Student: The target ends in a phenylalanine that sits between the antibody's two chains. It is a DUF1653 domain-containing protein from an unclassified Planctomycetota bacterium.

Target: MNDIPIKVRAYSGYRAEERPMGFLLGDREYRVKEVLRSTHEERGGKRVRSFRVLTEEKEVYSLYYAEEEDQWYLETAF

Starting Fv: VH: QVKLVESGGGVVQPGRSLRLSCEASGFTFDDYWDHWVRQAPGKGLEWVAVIRGKTGTIYYADSVKGRFTISRDNSKNTVFMQMDSLRAEDTAVYYCHRVYGSNDKLFSYWGQGTLVTVSS VL: DIQMTQSPSTLSASVGDRVTITCRASQFIFNYLAWYQQKPGKAPKLLIYKASKLSSGVPSRFSGSGSETHFTLTISSLQPDDVATYYCQEALVYPLTFGQGTKVEIK

Here is the predicted structure of the unmutated complex.
């Protein structure tokens, strides 16, 4: 099963730490209300920044940024 | 012919540990998503943990975080679950569930399960 | 966590009847929904994935439909071999959550 490439509007403050502010999934645009959890991880030797987000619609999603690919993904399960 | 066989279940007192194994045979790929799913006697299914594909990314149910550890030894074609600090509510049949494929074609394989009983 | 609510909890029908089981998610899960069949004393078996795709070897009388938050599993003509408990599971966001199950009985 493949995770879904997405476009993310992210904020990068003085510390260069990106955090997602919104994302597009299909035709739907979501705004991030709150980042519930964020972690720096290594997956198969590649650096990943993972985010569990609560949207303004009060829905929960898992997003990650694959640093070497410079690409955001919606993580799917199964 | 593919097969998953769980082992390592048994009867233990609360606070003790068990290690479950899921031995895989007949599989030819290396990009599997391996889950543990449990079922308490007379109850429904509960997802417990996954180790994902080549990267080995791991997730746990909240009820087992910090107590259970999923791992995989590809040289032995075996998935493990170390269960520490066992509680009565962990009593269940534990199934390994292996998933492979894509959005177009998905393969799902289950073992027969191994019973874990945690009681005084 | 996403909660999955199945209905009914128990369903009794005659051979040949059309049977419908529903599953509702507490948030949008798009079509990331699976259905499983479990017979007594046996491991579960995947029937449907991605809400509507039939798993290999599953009889064509089984079908799945729905998207977003409302999903159905349909057995077009109930057979004795279909006596089992059926579970839905969301497949989008960890932890993966099962519905509570629907037991299907004959008569």
């Amino acid at each position: 099963m493949n995770d879904i490439p997405i476009k993310v509007r992210a904020y990068s403050g003085y510390r260069a730490e990106e955090r997602p502010m919104g994302f597009l999934l299909g035709d739907r645009e979501y705004r991030v209300k709150e980042v519930l959890r964020s972690t720096h991880e290594e997956r198969g030797g590649k650096r990943v920044r993972s985010f569990r987000v609560l949207t303004e619609e009060k829905e929960v999603y898992s997003l990650y940024y694959a640093e070497e690919e410079d690409q955001w993904y919606l993580e799917t399960a199964f | 012919q593919v097969k998953l066989v769980e082992s390592g279940g048994g009867v233990v007192q609360p606070g003790r540990s068990l290690r479950l194994s899921c031995e895989a045979s007949g599989f030819t790929f290396d990009d599997y998503w391996d889950h543990w799913v449990r079922q308490a006697p007379g109850k429904g299914l509960e997802w417990v943990a996954v180790i994902r594909g080549k990267t080995g990314t791991i997730y746990y149910a909240d009820s087992v975080k910090g107590r259970f550890t999923i791992s995989r030894d590809n040289s032995k074609n075996t998935v493990f679950m170390q269960m520490d600090s066992l509680r009565a509510e962990d009593t269940a049949v534990y199934y390994c569930h292996r998933v492979y494929g894509s959005n177009d074609k998905l393969f799902s394989y289950w073992g027969q399960g191994t019973l874990v009983t945690v009681s005084s | 966590d996403i909660q999955m609510t199945q209905s009914p909890s128990t369903l009794s029908a005659s051979v040949g009847d059309r049977v419908t089981i529903t599953c509702r998610a507490s948030q949008f899960i798009f079509n990331y929904l699976a259905w499983y069949q479990q017979k007594p004393g046996k491991a579960p078996k995947l029937l449907i994935y991605k809400a509507s795709k039939l798993s290999s070897g599953v009889p064509s009388r089984f079908s799945g439909s729905g998207s977003e938050t409302h999903f159905t599993l349909t057995i077009s003509s109930l057979q004795p071999d279909d006596v089992a408990t059926y579970y839905c599971q969301e497949a989008l966001v960890y932890p993966l959550t099962f519905g509570q199950g629907t037991k299907v009985e004959i008569k």

How is that residue held?

Tutor: Target F78 lies against heavy-chain (HC) W33 and L106 and light-chain (LC) Y36 and A91. Numbering is sequential along each chain. All structures and binding effects here are computed, with nothing measured.

Student: What does the candidate HC T55K with LC F28Y/L96T do?

Tutor: HC T55 touches target R43 and G44, LC F28 meets target R28 and E59, and LC L96 rests on target A77. Predicted binding is weaker. The tyrosine loses target E59, while the others keep their partners. Lysine beside an arginine may be unfavorable, but no substitution is isolated.

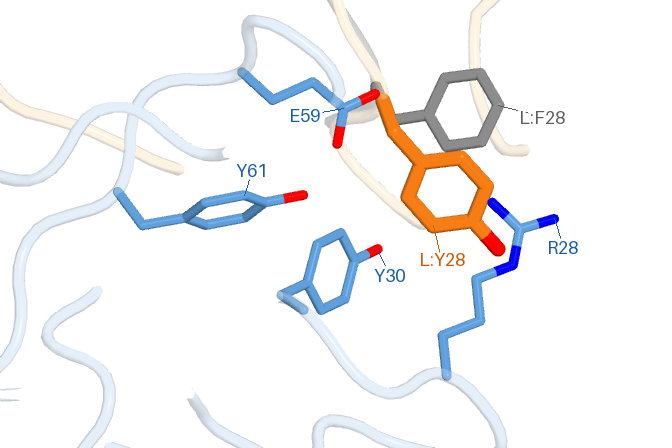
LC F28Y near target R28, Y30, E59 and Y61, with the old side chain gray, the new orange and target residues blue. Here and below, any dashes link polar atoms that lie close in one sampled model; the description keeps to bonds found in a majority of the models.

Student: And HC L106I with LC F28W?

Tutor: HC L106 lies against target M1 and F78, and LC F28 against target R28 and E59. Predicted affinity decreases. Tryptophan keeps target R28, but isoleucine has no lasting contact, perhaps because its different branching shortens its reach.

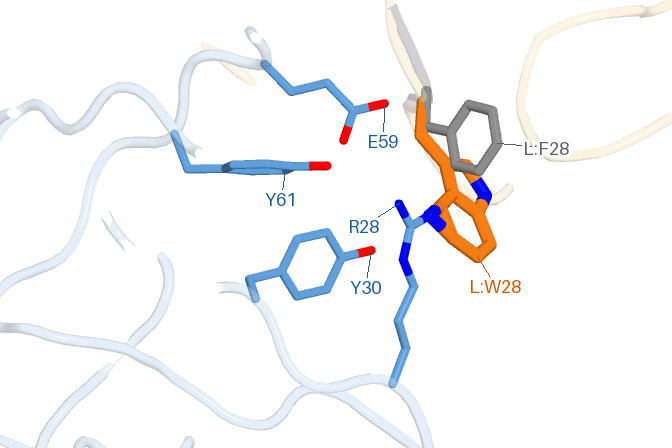
LC F28W beside target R28, Y30, E59 and Y61.

Student: What about HC N103V with LC Y32A?

Tutor: HC N103 has no steady partner, while LC Y32 covers target I4 and T76. Predicted affinity is far lower, and no reliable binding arrangement emerges. Losing the ring's broad packing surface is the likelier cause.

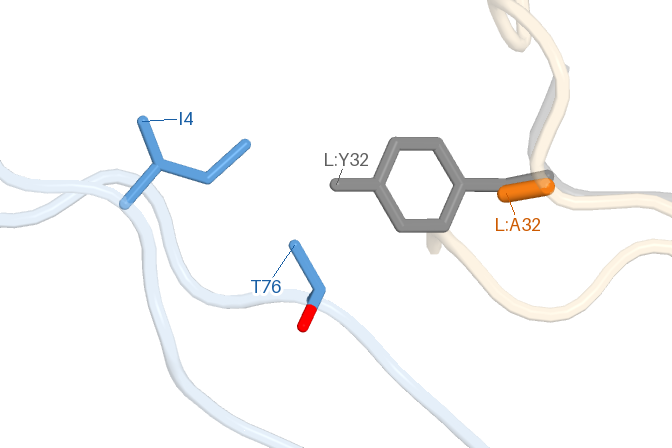
LC Y32A overlaid on the earlier pose, with target I4 and T76.

Student: Suppose LC F28Y comes with HC G101N instead?

Tutor: LC F28 contacts target R28 and E59, and HC G101 grazes target M1. Predicted affinity is about unchanged, so the start remains the working design. Asparagine settles against target M1 and tyrosine keeps both partners, suggesting that LC F28Y can be tolerated.

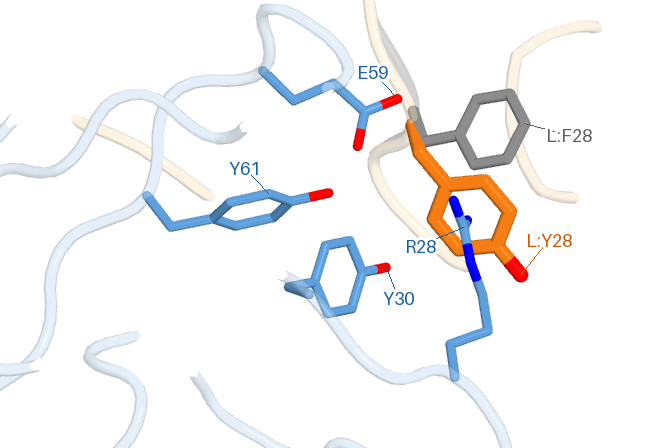
LC F28Y among target R28, Y30, E59 and Y61.

Student: How does HC G56N/G101D fare?

Tutor: HC G56 has no regular contact, and HC G101 only brushes target M1. This candidate is predicted to bind more tightly and becomes the working design. The new residues hardly explain why: asparagine finds no partner and aspartate just reaches target N2. Elsewhere, HC T55 gains a backbone hydrogen bond with target G44 and LC L92 reaches target T76, though HC W33 and R52 lose some packing.

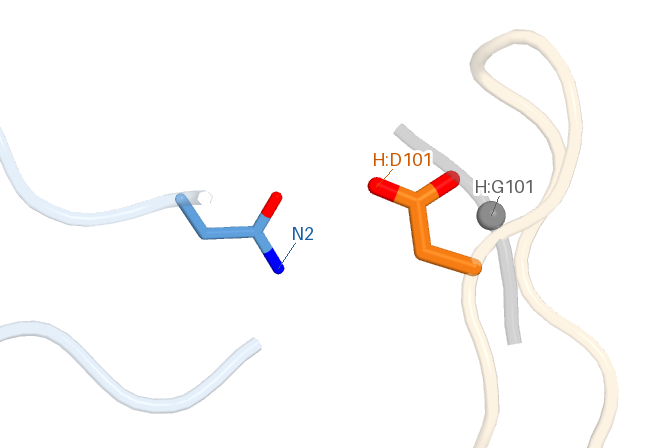
HC G101D beside target N2.

Student: What happens with HC D31S and LC Y32E/A34P?

Tutor: HC D31 has no stable contact, LC Y32 rests on target T76, and LC A34 skims target F78. Predicted binding is much weaker, with no dependable pose. Exchanging a ring for a charge could spoil packing, and proline could distort the backbone.

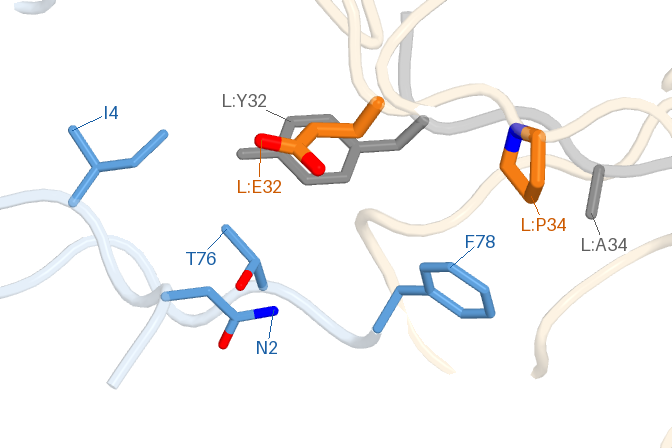
LC Y32E/A34P with target N2, I4, T76 and F78.

Student: And HC W33F with LC F28L/K50P?

Tutor: HC W33 now grazes target N2 and A77, LC F28 lies on target R28, and LC K50 brushes target F78. Predicted affinity holds roughly level, so nothing is carried forward. Phenylalanine meets target A77 and F78, leucine moves to target Y30, and proline has no partner. Gains may offset losses, including LC D1's salt bridge to target R52.

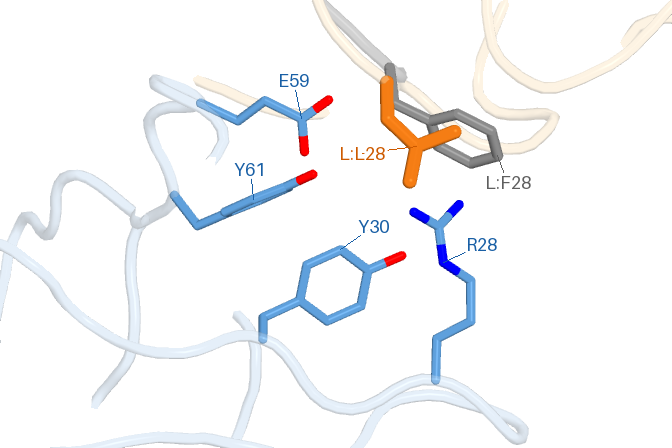
LC F28L near target R28, Y30, E59 and Y61.

Student: What of HC T57Y with LC A91L/L96N?

Tutor: HC T57 touches target R43. LC A91 forms backbone hydrogen bonds with target A77 and F78, and LC L96 packs against both. The combination is expected to reduce affinity sharply, and its placement is uncertain. Leucine may crowd the target's tail while asparagine removes nonpolar support.

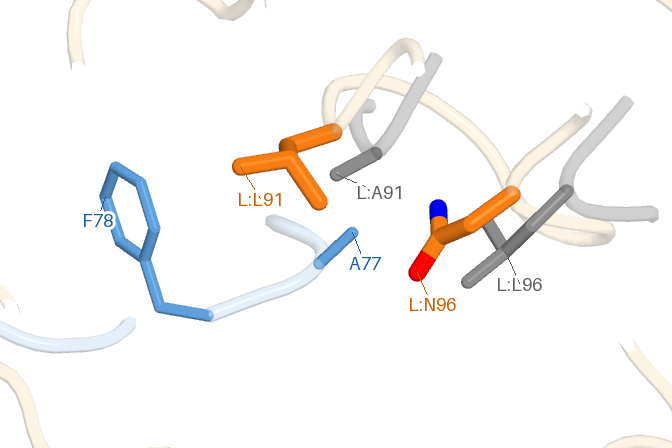
LC A91L/L96N beside target A77 and F78.

Student: How about HC R52H with LC Q89M/L96E?

Tutor: HC R52 forms a salt bridge with target D3, LC Q89 skims target F78, and LC L96 supports target A77 and F78. Predicted affinity decreases steeply. No trustworthy complex emerges, but losing the bridge or burying glutamate beside nonpolar residues could each be costly.

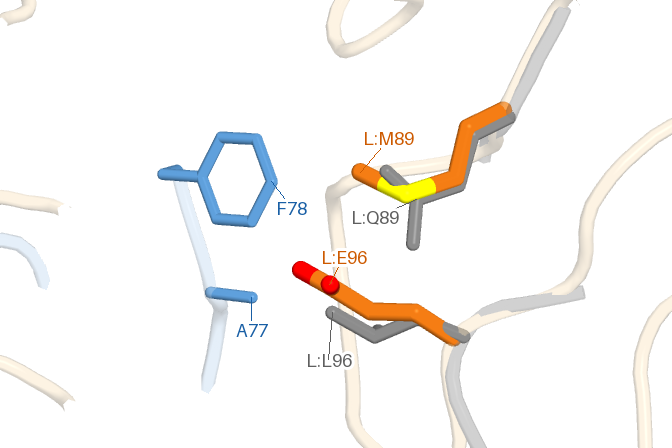
LC Q89M/L96E overlaid on the earlier pose, with target A77 and F78.

Student: What does LC Y32F/L92Y give?

Tutor: Both original residues touch target T76, and LC L92 also meets target Y61. This candidate is predicted to bind far more weakly, without a settled pose. The missing hydroxyl might matter, or a ring at LC 92 might be too bulky.

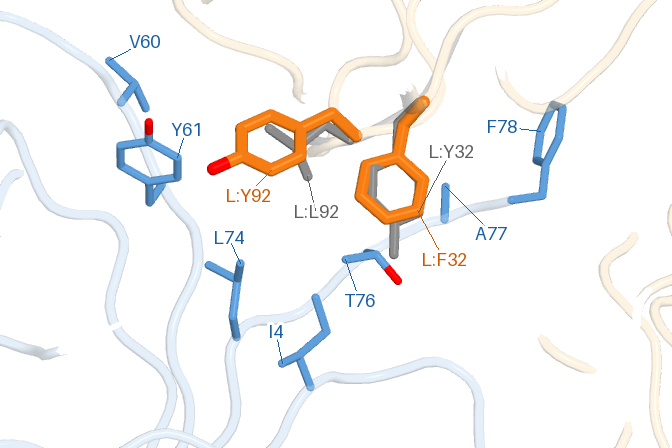
LC Y32F/L92Y overlaid on the earlier pose, near target I4, Y61 and T76.

Student: And HC T55G/N103D with LC Y94W?

Tutor: HC T55 contacts target R43 and G44, and HC N103 has no partner. LC Y94 touches target A77, and its backbone bonds to target R52. Predicted affinity increases, making this the working design. The pose shifts: tryptophan spreads across target V60, Y61, S62 and A77, pairing backbones with V60. HC W33 gains target E75 and T76, while HC Y59 leaves target R43 and E75. The new glycine makes only glancing contacts and the aspartate has no steady ones. The larger ring plausibly helps, though glycine may permit the shift.

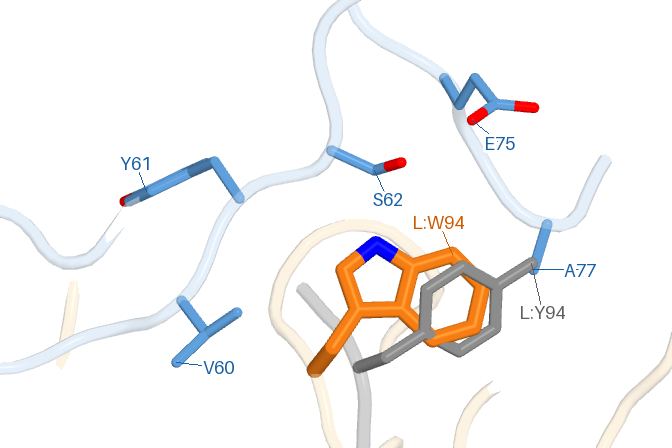
LC Y94W with target V60, Y61, S62 and A77, the old binder overlaid on the new pose.

Student: What follows from HC N56K with LC F28D/W94I?

Tutor: HC N56 now engages target E41, LC F28 lies on target R28, and LC W94 spans target V60 to S62 and A77. Predicted binding is far weaker, leaving no reliable contacts to inspect. Removing two rings probably sacrifices considerable packing.

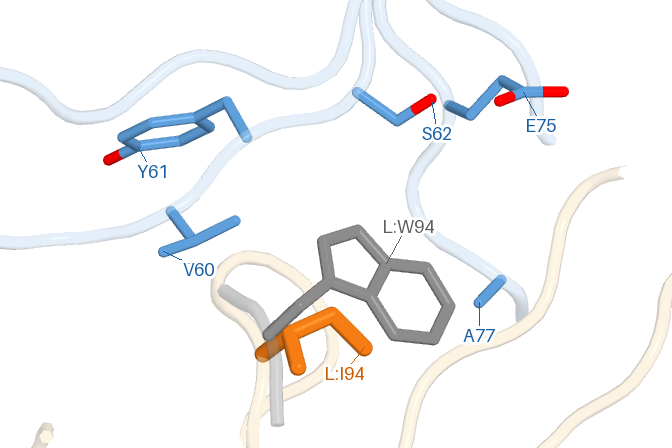
LC W94I near target V60, Y61, S62 and A77.

Student: Suppose the candidate is HC T57P/Y59E with LC Y49V?

Tutor: HC T57 hydrogen-bonds to target R43 and E75, and HC Y59 to target R52 and S62. LC Y49 touches target F78. Predicted affinity is lower. Glutamate forms a salt bridge with target R52, proline touches target E75 and valine keeps target F78. The bridge apparently cannot repay the hydrogen bonds lost at and around these HC positions.

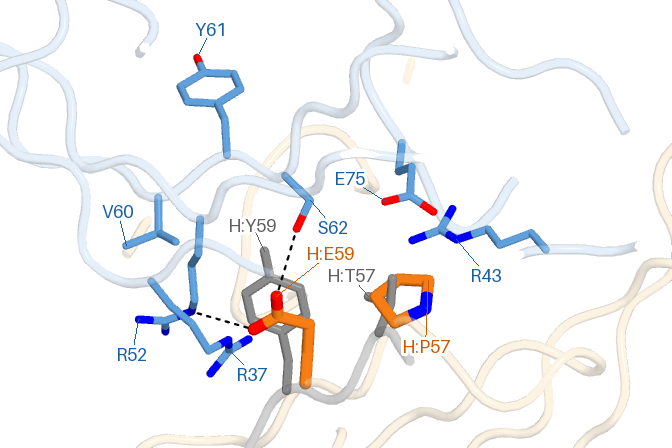
HC T57P/Y59E with target R43, R52, S62 and E75.

Student: What about LC F28L/A91R?

Tutor: LC F28 rests on target R28, and LC A91 nestles against target A77 and F78. The pair is expected to reduce affinity greatly, and no clear pose results. LC F28L appears in an earlier neutral candidate, so suspicion falls on arginine crowding the target's tail.

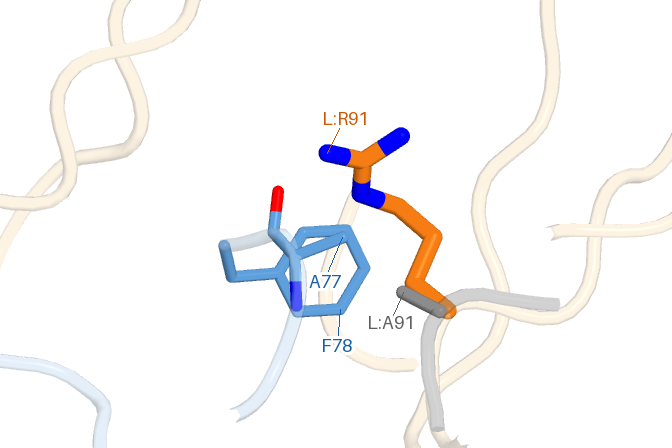
LC A91R overlaid on the earlier pose, with target A77 and F78.

Student: And LC Y32F/L92R/L96F?

Tutor: LC Y32 touches target I4, T76 and F78, LC L92 meets target Y61 and L74, and LC L96 supports target A77. Predicted affinity is much lower, with the arrangement unresolved. Added charge and bulk may disrupt this largely nonpolar patch, though the lost hydroxyl remains a suspect.

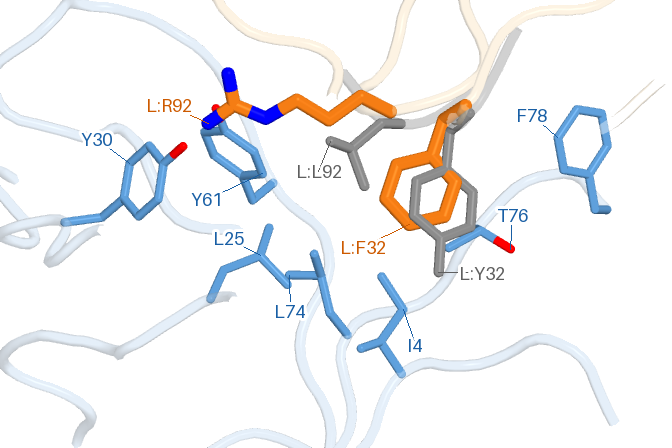
LC Y32F/L92R overlaid on the earlier pose, near target I4, Y61, L74 and F78.

Student: How does LC F30Y/S52N/V93I compare?

Tutor: LC F30 lies against target L25 and R28, and LC V93 against target E59 and Y61, while LC S52 lacks a partner. Predicted binding is stronger, and this becomes the working design. Tyrosine keeps the packing and adds hydrogen bonds to target Y30 and the backbone of target L25. Isoleucine keeps valine's partners, asparagine has none, and HC D31 and R52 gain target M1. The new hydroxyl is an attractive explanation, though it is never tested alone.

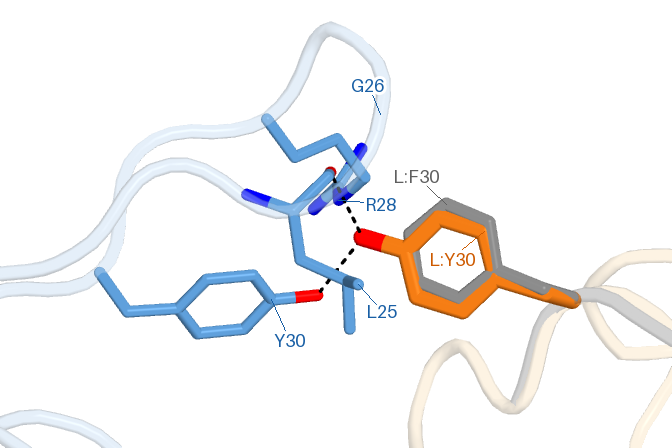
LC F30Y among target L25, G26, R28 and Y30.

Student: What does HC D31A/Y100K with LC F28N do?

Tutor: HC D31 touches target M1, which HC Y100 grazes, and LC F28 covers target R28. Predicted affinity decreases. Neither new HC residue holds a contact, and asparagine only brushes target R28 and Y30, so reduced packing at both spots may be responsible.

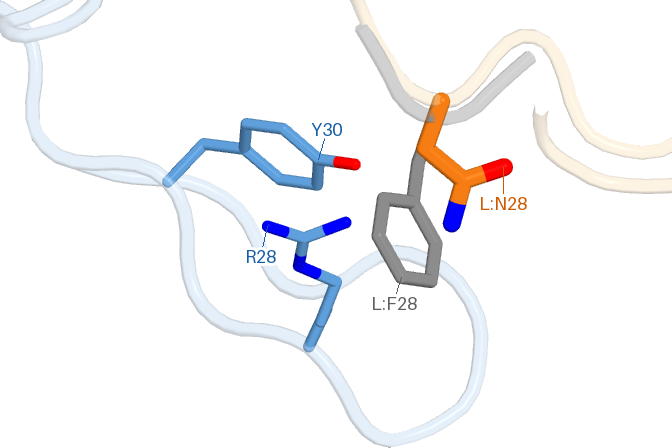
LC F28N beside target R28 and Y30.

Student: Which design comes out best overall?

Tutor: The one carrying HC T55G/G56N/G101D/N103D and LC F30Y/S52N/V93I/Y94W, whose predicted affinity is far higher than the start's.

Its sequence: VH: QVKLVESGGGVVQPGRSLRLSCEASGFTFDDYWDHWVRQAPGKGLEWVAVIRGKGNTIYYADSVKGRFTISRDNSKNTVFMQMDSLRAEDTAVYYCHRVYDSDDKLFSYWGQGTLVTVSS VL: DIQMTQSPSTLSASVGDRVTITCRASQFIYNYLAWYQQKPGKAPKLLIYKANKLSSGVPSRFSGSGSETHFTLTISSLQPDDVATYYCQEALIWPLTFGQGTKVEIK

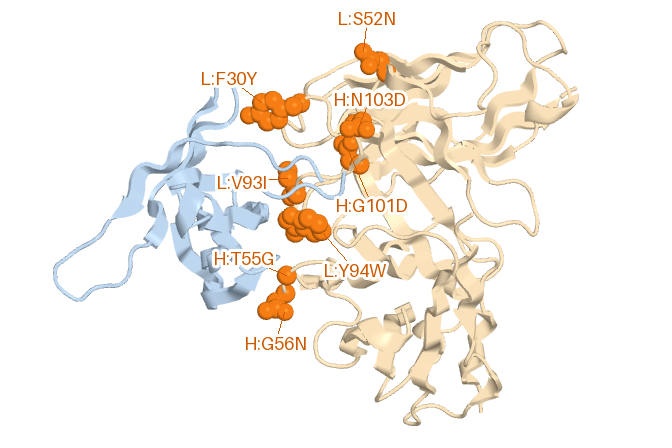
The final complex, with the target pale blue, the binder pale orange and side chains differing from the start as orange spheres.

Student: So what does this target want from a binder?

Tutor: The predictions favor a close fit around target T76, A77 and F78, supplied by small LC A91, aliphatic LC L96 and the rings of LC Y32 and HC W33. Along target E59 to S62, they favor tryptophan at LC 94 beside aliphatic LC 92 and 93. Near target L25 and R28, they favor tyrosine at LC 30 and a sizeable, mostly nonpolar residue at LC 28. The polar surface suits HC R52 for salt bridges to target D3 and E75, and hydroxyl-bearing HC T57 and Y59 for hydrogen bonds.

They disfavor candidates that enlarge LC 91, replace LC Y32, L92 or L96, remove the ring at LC 94, or put a small polar residue at LC 28. Since the substitutions come in groups, each single-position preference remains an inference.